Engineer: A phenylalanine on a helix, with loops close by, marks the site on our target, a bacterial HEPN domain-containing protein. The binder is a nanobody, numbered sequentially rather than by an antibody scheme.

Target sequence: MNDALHNLVREWIEKAESDWKIAWHDIQTDDPTPDMVCFHMQQCVEKYLKAFLVLHQLSFRRTHDIAELIEGCAEVDPEFNTLYQVEADSLSFYGVEIRYPSFIPKPSLADAQRCNQIAQAVRAFGIEKLRQGGMQI

Starting nanobody: EVQLVESGGGLVQAGGSLRLSCAASGFGGRPTISGWYRQAPGKQRVVVASIGPFDATAYPDSVKGRFTISRDNAKNTVYLQMNSLKPEDTAVYYCAKGEIKRNRLIPHWGQGTQVTVSS

Modelled complex:
Amino acid sequence: MNDALHNLVREWIEKAESDWKIAWHDIQTDDPTPDMVCFHMQQCVEKYLKAFLVLHQLSFRRTHDIAELIEGCAEVDPEFNTLYQVEADSLSFYGVEIRYPSFIPKPSLADAQRCNQIAQAVRAFGIEKLRQGGMQI
Amino acid sequence: EVQLVESGGGLVQAGGSLRLSCAASGFGGRPTISGWYRQAPGKQRVVVASIGPFDATAYPDSVKGRFTISRDNAKNTVYLQMNSLKPEDTAVYYCAKGEIKRNRLIPHWGQGTQVTVSS
């Protein structure tokens, strides 16, 4: 039972790490794709927060709203509120669906660099919290 | 309820400058994208400046170097500094800002402010 729970949490972490790898490698190239970097960094952060919720057997909606996920995590561990200090909730923009037909400029390289910085901080924080919760990672 | 109110438009001679303001209210605290658009008579509304969630900016070539978008988060206000204005810049200028609702980005528009550049 705990083994099944930990296996599910590892699956979330593995998916988050795949998003991290794709975005991290792309931003290092000579011609990165900033919109894809921002998307995958948002996905990485979302999945780490969901991994923590799964570890603590809490439900969550199918959502890209990072602030909502932080709030859920903070009910278990208030230190998750420090993620607002790095503006982690700003990543929600890159995971949401655009419904209206309007021109919205693509993310810039500076946007992608900021997404990378945020995701790096949340990833490190999330790994530490998952370890404190008993995950061997 | 979300609202966007533009101000700062008017009549200016070619070569002059104007600063537009867009005051936002009723939006959530999450950073989104904001932008300035313009619509000349008989033409489509087009973007002239955008500012992303982390204050990075973008401009089309037609205004690059002359227009500057900026944001004051404390006042929930976005600005457009327009320098070296040309008669071709004559248009109604609209601000727009995205609202994240139900995991979707929904654009909101102001009412517009007229900018007229005389030769």

Analyst: Every structure and every effect on binding here is a computed judgment, not a measurement. Each round modifies the template, meaning the best design so far.

Engineer: We begin with D55->E in CDR2 and N103->D in CDR3. D55 has no stable partner, while N103 hydrogen-bonds to target T63 and the backbones of H64 and E97. Does this variant hold on more tightly?

Analyst: Seemingly yes, by a large predicted margin, so it becomes the template. D103 keeps those bonds and adds a salt bridge to target R61, while the backbones of binder E55 and A56 bond to target D111. Either substitution could explain the gain.

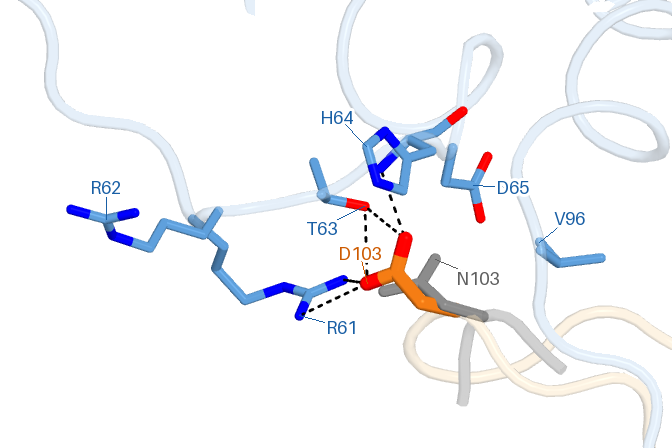
N103->D near target R61, T63 and H64, with the old side chain gray, the new one orange and target residues blue. The close-ups each come from a single predicted structure, whose polar contacts are dashed; the discussion ignores those that don't recur across predictions.

Engineer: Binder A56 bonds to target D111 through its backbone. Would an A56->S variant lose grip?

Analyst: Yes, its predicted grip loosens. Serine hydrogen-bonds to D111, but binder E55 loses its own bond there, so the hydroxyl may disturb a good backbone arrangement.

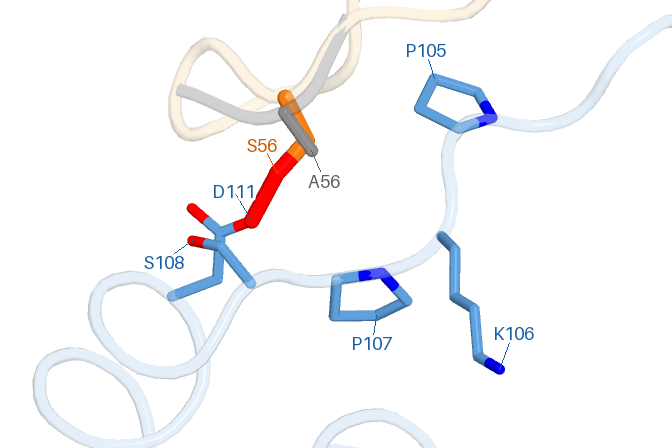
A56->S beside target P105, P107 and D111.

Engineer: Assess whether A56->G, at that same contact, damages binding.

Analyst: It does; modelled binding suffers. Glycine keeps the bond to target D111, but binder E55 loses its bond, and binder S50 and P60 let go of target F103. Extra flexibility may unsettle the loop. Alanine stays.

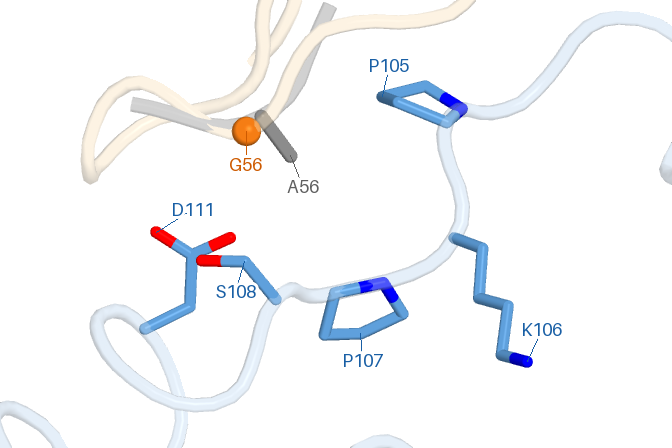
A56->G beside target P105, P107 and D111.

Engineer: P53 in CDR2 rests on target F93, that helical phenylalanine, and Y94. Is binding with P53->L stronger or weaker?

Analyst: Stronger, as predicted, and this becomes the template. Leucine retains both aromatic neighbours and also reaches target S90, probably covering the helix face more fully.

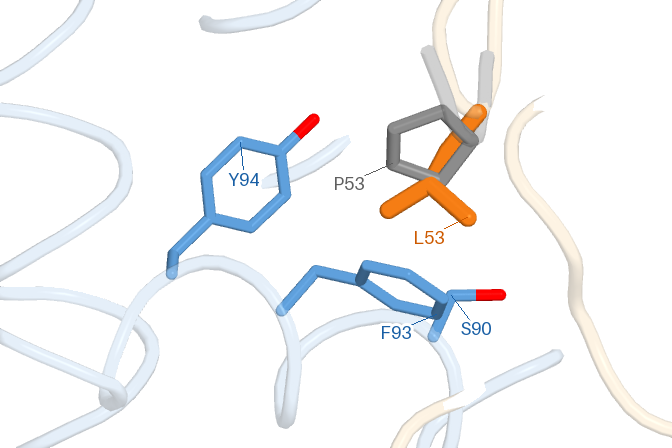
P53->L with target S90, F93 and Y94.

Engineer: I100 in CDR3 lies against target S92, F93 and V96. Does I100->L tighten the hold?

Analyst: Seemingly not; the computed grip stays similar. Leucine meets the same residues, suggesting that either branching pattern fits this patch. The template keeps isoleucine.

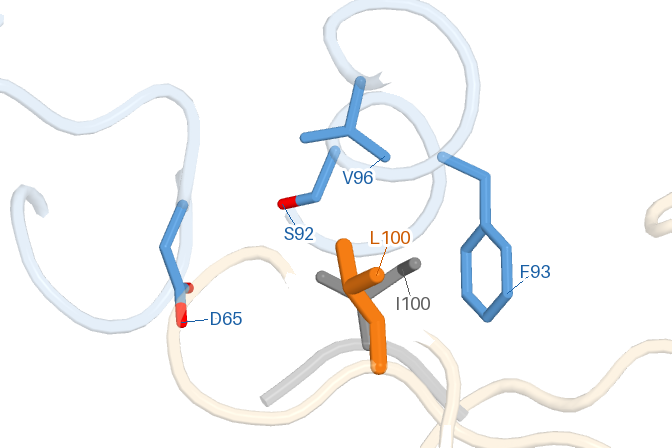
I100->L with target S92, F93 and V96.

Engineer: P31 in CDR1 touches target D89, S90 and F93, and binder L53 covers S90, F93 and Y94. Would P31->S with L53->V lose grip?

Analyst: Yes, the modelled grip loosens. S31 only grazes target S90, and V53 misses Y94. Thinner packing on the helix is a likely cause, though neither substitution is isolated.

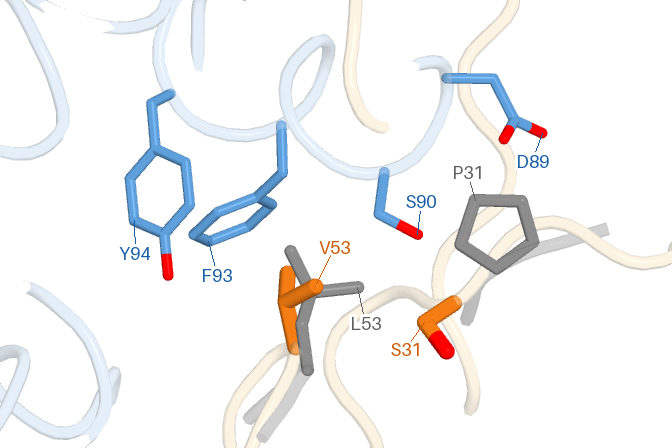
P31->S and L53->V with target D89, S90, F93 and Y94.

Engineer: Binder D103 pairs with target R61 and bonds to T63 and the H64 backbone. Assess whether D103->H damages binding.

Analyst: It does; predicted binding suffers badly. Histidine still leans on T63, but the salt bridge and both those hydrogen bonds vanish. This loop appears to prefer a compact, negatively charged acceptor.

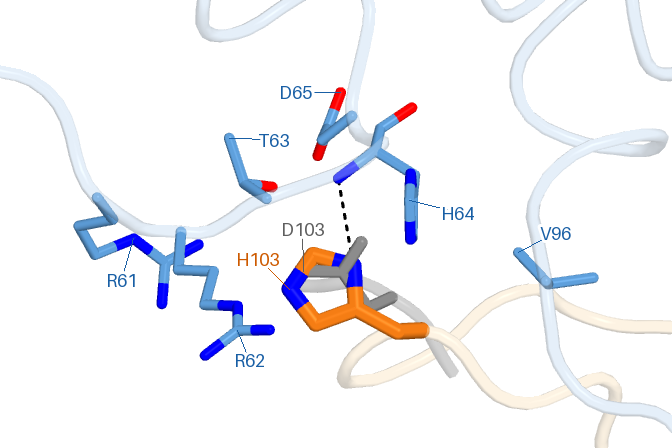
D103->H near target R61, T63 and H64.

Engineer: Now T57->I in CDR2 with I100->V. T57 skims target P105, and I100 contacts target S92, F93 and V96. Stronger or weaker?

Analyst: Neither; the prediction is about equal, and the template stands. I57 remains peripheral and V100 keeps the same partners, so a smaller aliphatic side chain seems sufficient there.

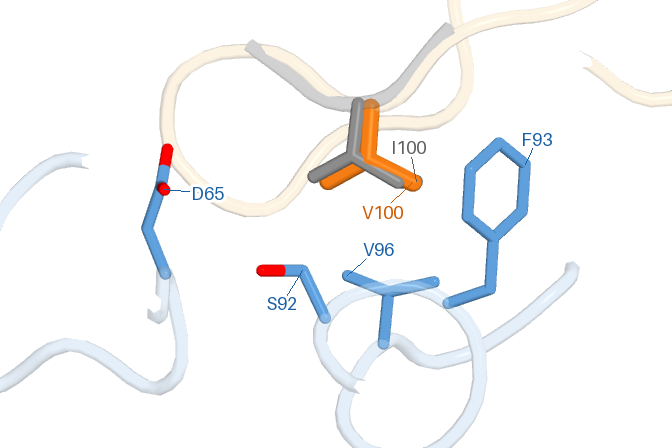
I100->V with target S92, F93 and V96.

Engineer: R102 in CDR3 sits near the like charge of target R61, and its backbone bonds to D65. Does the R102->Q variant hold more tightly?

Analyst: Seemingly not; its predicted grip is similar. Glutamine only brushes R61 and D65, so relief from repulsion may be offset by the lost bond. Arginine stays.

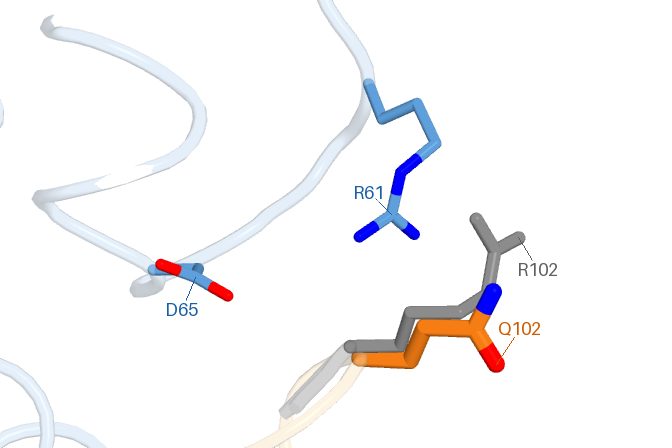
R102->Q near target R61 and D65.

Engineer: Take L53->V with L105->F in CDR3. L53 covers target S90, F93 and Y94, and L105 touches F93. Would that variant lose grip?

Analyst: No, its computed grip tightens, and both substitutions enter the template. V53 keeps all of leucine's partners, while F105 settles against target I98 and Y100, and binder P107 also meets Y100. An aromatic ring plausibly suits that hydrophobic loop, but the credit belongs to the pair.

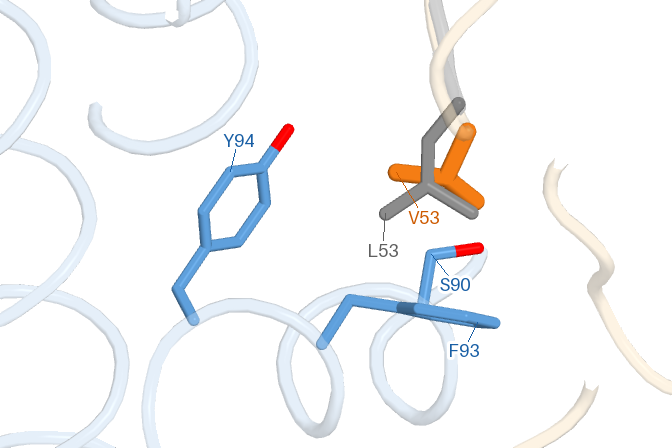
L53->V with target S90, F93 and Y94.

Engineer: Binder T57 skims target P105, and binder P107, in CDR3, rests on target Y100. Assess whether T57->Y with P107->W damages binding.

Analyst: It does, severely, in the prediction. Y57 hardly engages, W107 finds no lasting partner, and binder P31 leaves target D89, S90 and F93 for E87. The added bulk may shift how the nanobody sits.

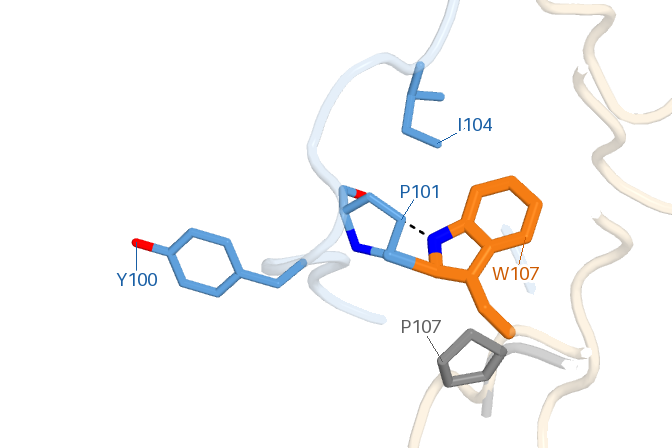
P107->W near target Y100, P101 and I104.

Engineer: Next are G98->V and D103->L, both in CDR3. G98 grazes target F93, while D103 makes its polar bonds to target R61, T63 and H64. Stronger or weaker?

Analyst: Much weaker, as modelled. V98 still only grazes F93. L103 lies against target R62, T63 and H64, but its side chain cannot form salt bridges or hydrogen bonds. That echoes the histidine result, although V98 may contribute.

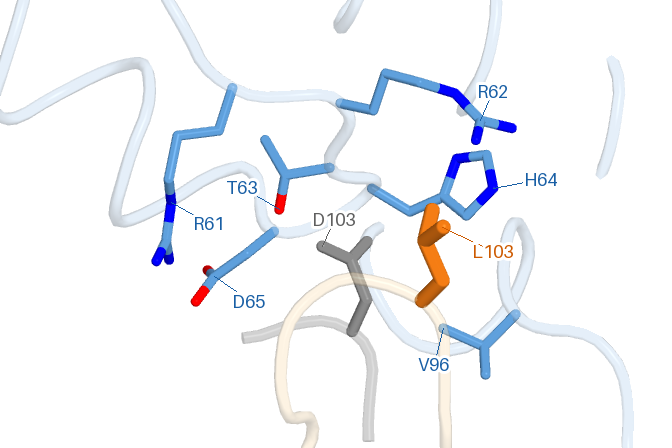
D103->L near target R61, R62, T63 and H64.

Engineer: Binder P31 sits on target D89, S90 and F93, and binder I100 on S92, F93 and V96. Does P31->L with I100->H hold more tightly?

Analyst: Seemingly not; the predicted grip loosens sharply. L31 has no stable contact, and H100 trades target F93 for D65. Both positions give up the phenylalanine, which may explain the loss.

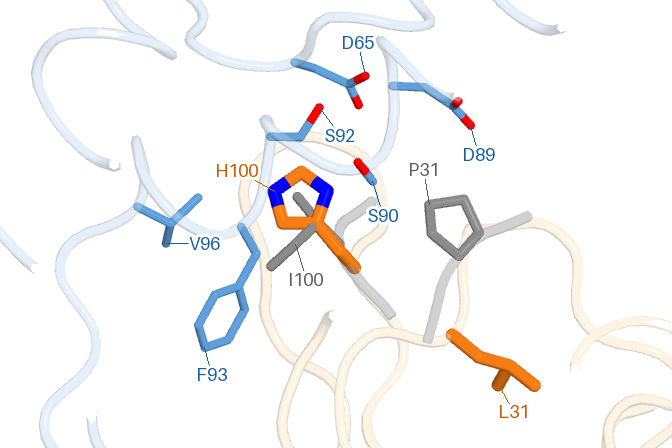
P31->L and I100->H with target D65, D89, S90, S92, F93 and V96.

Engineer: Binder V53 covers target S90, F93 and Y94, and the E55 backbone bonds to target D111. Would V53->Y with E55->H lose grip?

Analyst: Yes, its grip is expected to loosen. Y53 gains a hydrogen bond to target E87 but leaves Y94, and binder F54 loses target S90. H55 keeps the backbone bond and touches target A110. Tyrosine may be too long here, though the charge lost at 55 could also matter.

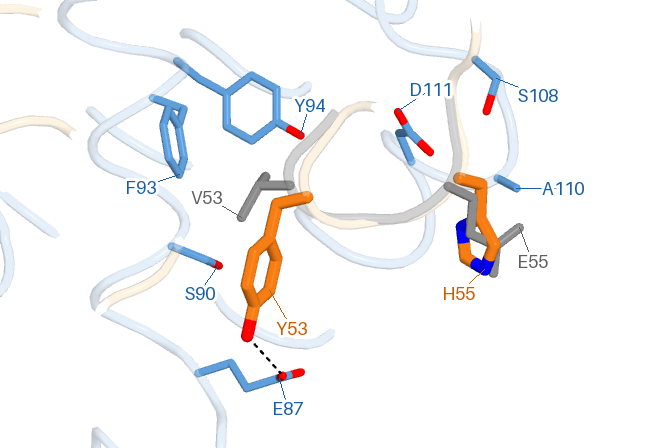
V53->Y and E55->H with target E87, S90, F93, Y94, A110 and D111.

Engineer: In CDR2, F54 nestles among target S90, Y94, R114 and I118, and A58 touches target F103 and P105. Assess whether F54->E with A58->R damages binding.

Analyst: It does; predicted binding suffers greatly. The variant cannot be placed reliably, so its contacts are unknown. Putting charges into two largely nonpolar contacts is probably costly.

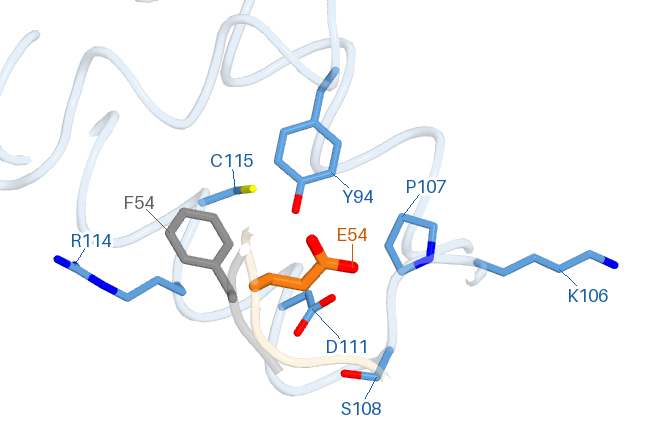
F54->E, overlaid on the template's pose, near target Y94, R114 and C115.

Engineer: Consider G98->V together with P107->W. In the template, G98 grazes target F93 and P107 rests on target Y100. Stronger or weaker?

Analyst: Neither; computed binding is about equal, so the template stays. V98 now reaches target F103, and W107 touches Y100 and F103 and hydrogen-bonds to Y100. Both substitutions fared badly with other partners, so their effects seem to depend on context, or those partners did the harm.

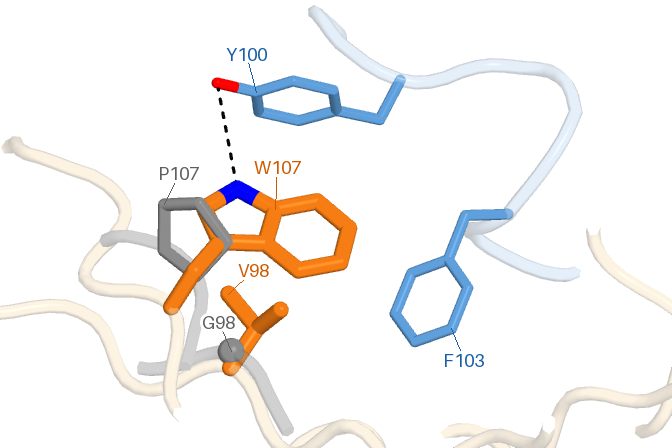
G98->V and P107->W with target Y100 and F103.

Engineer: Binder E55 has its backbone bond to target D111, while R104 in CDR3 has no settled partner. Does E55->K with R104->Y hold more tightly?

Analyst: Seemingly not; the modelled grip is far looser. Y104 meets target E97 and R99, but K55 loses the D111 bond, and binder A56 comes off target P105 and P107. A displaced CDR2 may outweigh the new packing.

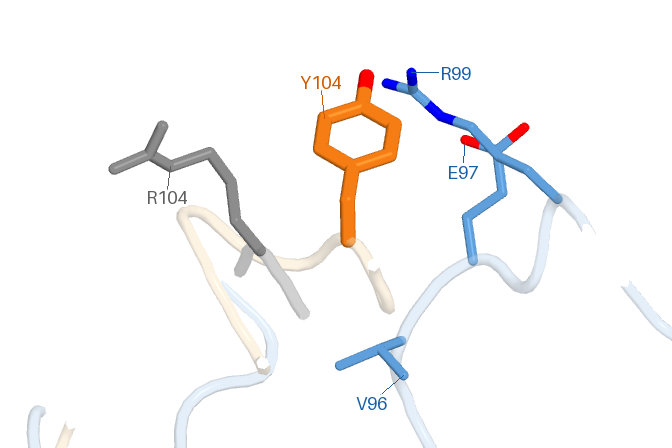
R104->Y near target V96, E97 and R99.

Engineer: G52 in CDR2 lightly touches target P105. Would a G52->P variant lose grip?

Analyst: Yes, its predicted grip loosens greatly. Proline makes no lasting contact, binder E55 loses target D111, and binder A56 and P31 lose target P105 and F93 respectively. Glycine probably permits a backbone shape that proline's ring forbids.

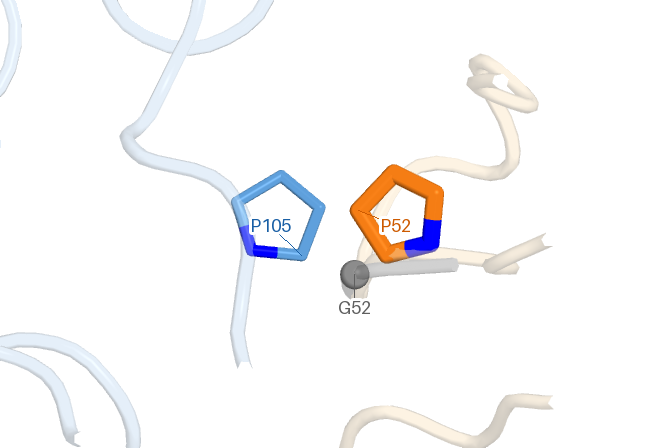
G52->P near target P105.

Engineer: Which design comes out best overall?

Analyst: The template from round ten, which differs from the start by P53->V, D55->E, N103->D and L105->F. It is predicted to bind far better than the start, with a confidently modelled interface.

Its sequence: EVQLVESGGGLVQAGGSLRLSCAASGFGGRPTISGWYRQAPGKQRVVVASIGVFEATAYPDSVKGRFTISRDNAKNTVYLQMNSLKPEDTAVYYCAKGEIKRDRFIPHWGQGTQVTVSS

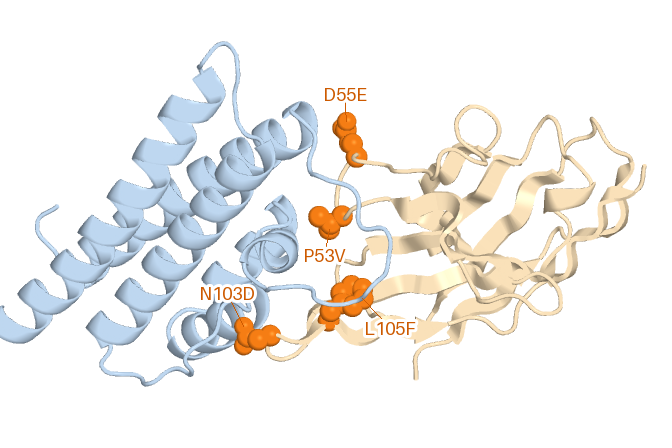
The whole final complex, with the target pale blue, the binder pale orange and side chains that differ from the start as orange spheres.

Engineer: So what does this target want from a binder?

Analyst: The predictions favor nonpolar cover around target F93 and Y94, supplied by binder P31, I33 and F54, valine or leucine at 53, and an aliphatic residue at 100. They favor aspartate at binder 103, facing target R61, T63 and H64, and, alongside V53, phenylalanine at binder 105 against target I98 and Y100. In CDR2 they favor G52, E55 and A56, which appear to keep the backbone bonded to target D111, with a small A58 joining framework V47 and P60 on target F103.

They disfavor histidine or leucine at binder 103, proline at 52, and serine or glycine at 56. From paired substitutions only, they also caution against replacing P31, tyrosine at 53, lysine at 55, histidine at 100, and charges at 54 and 58.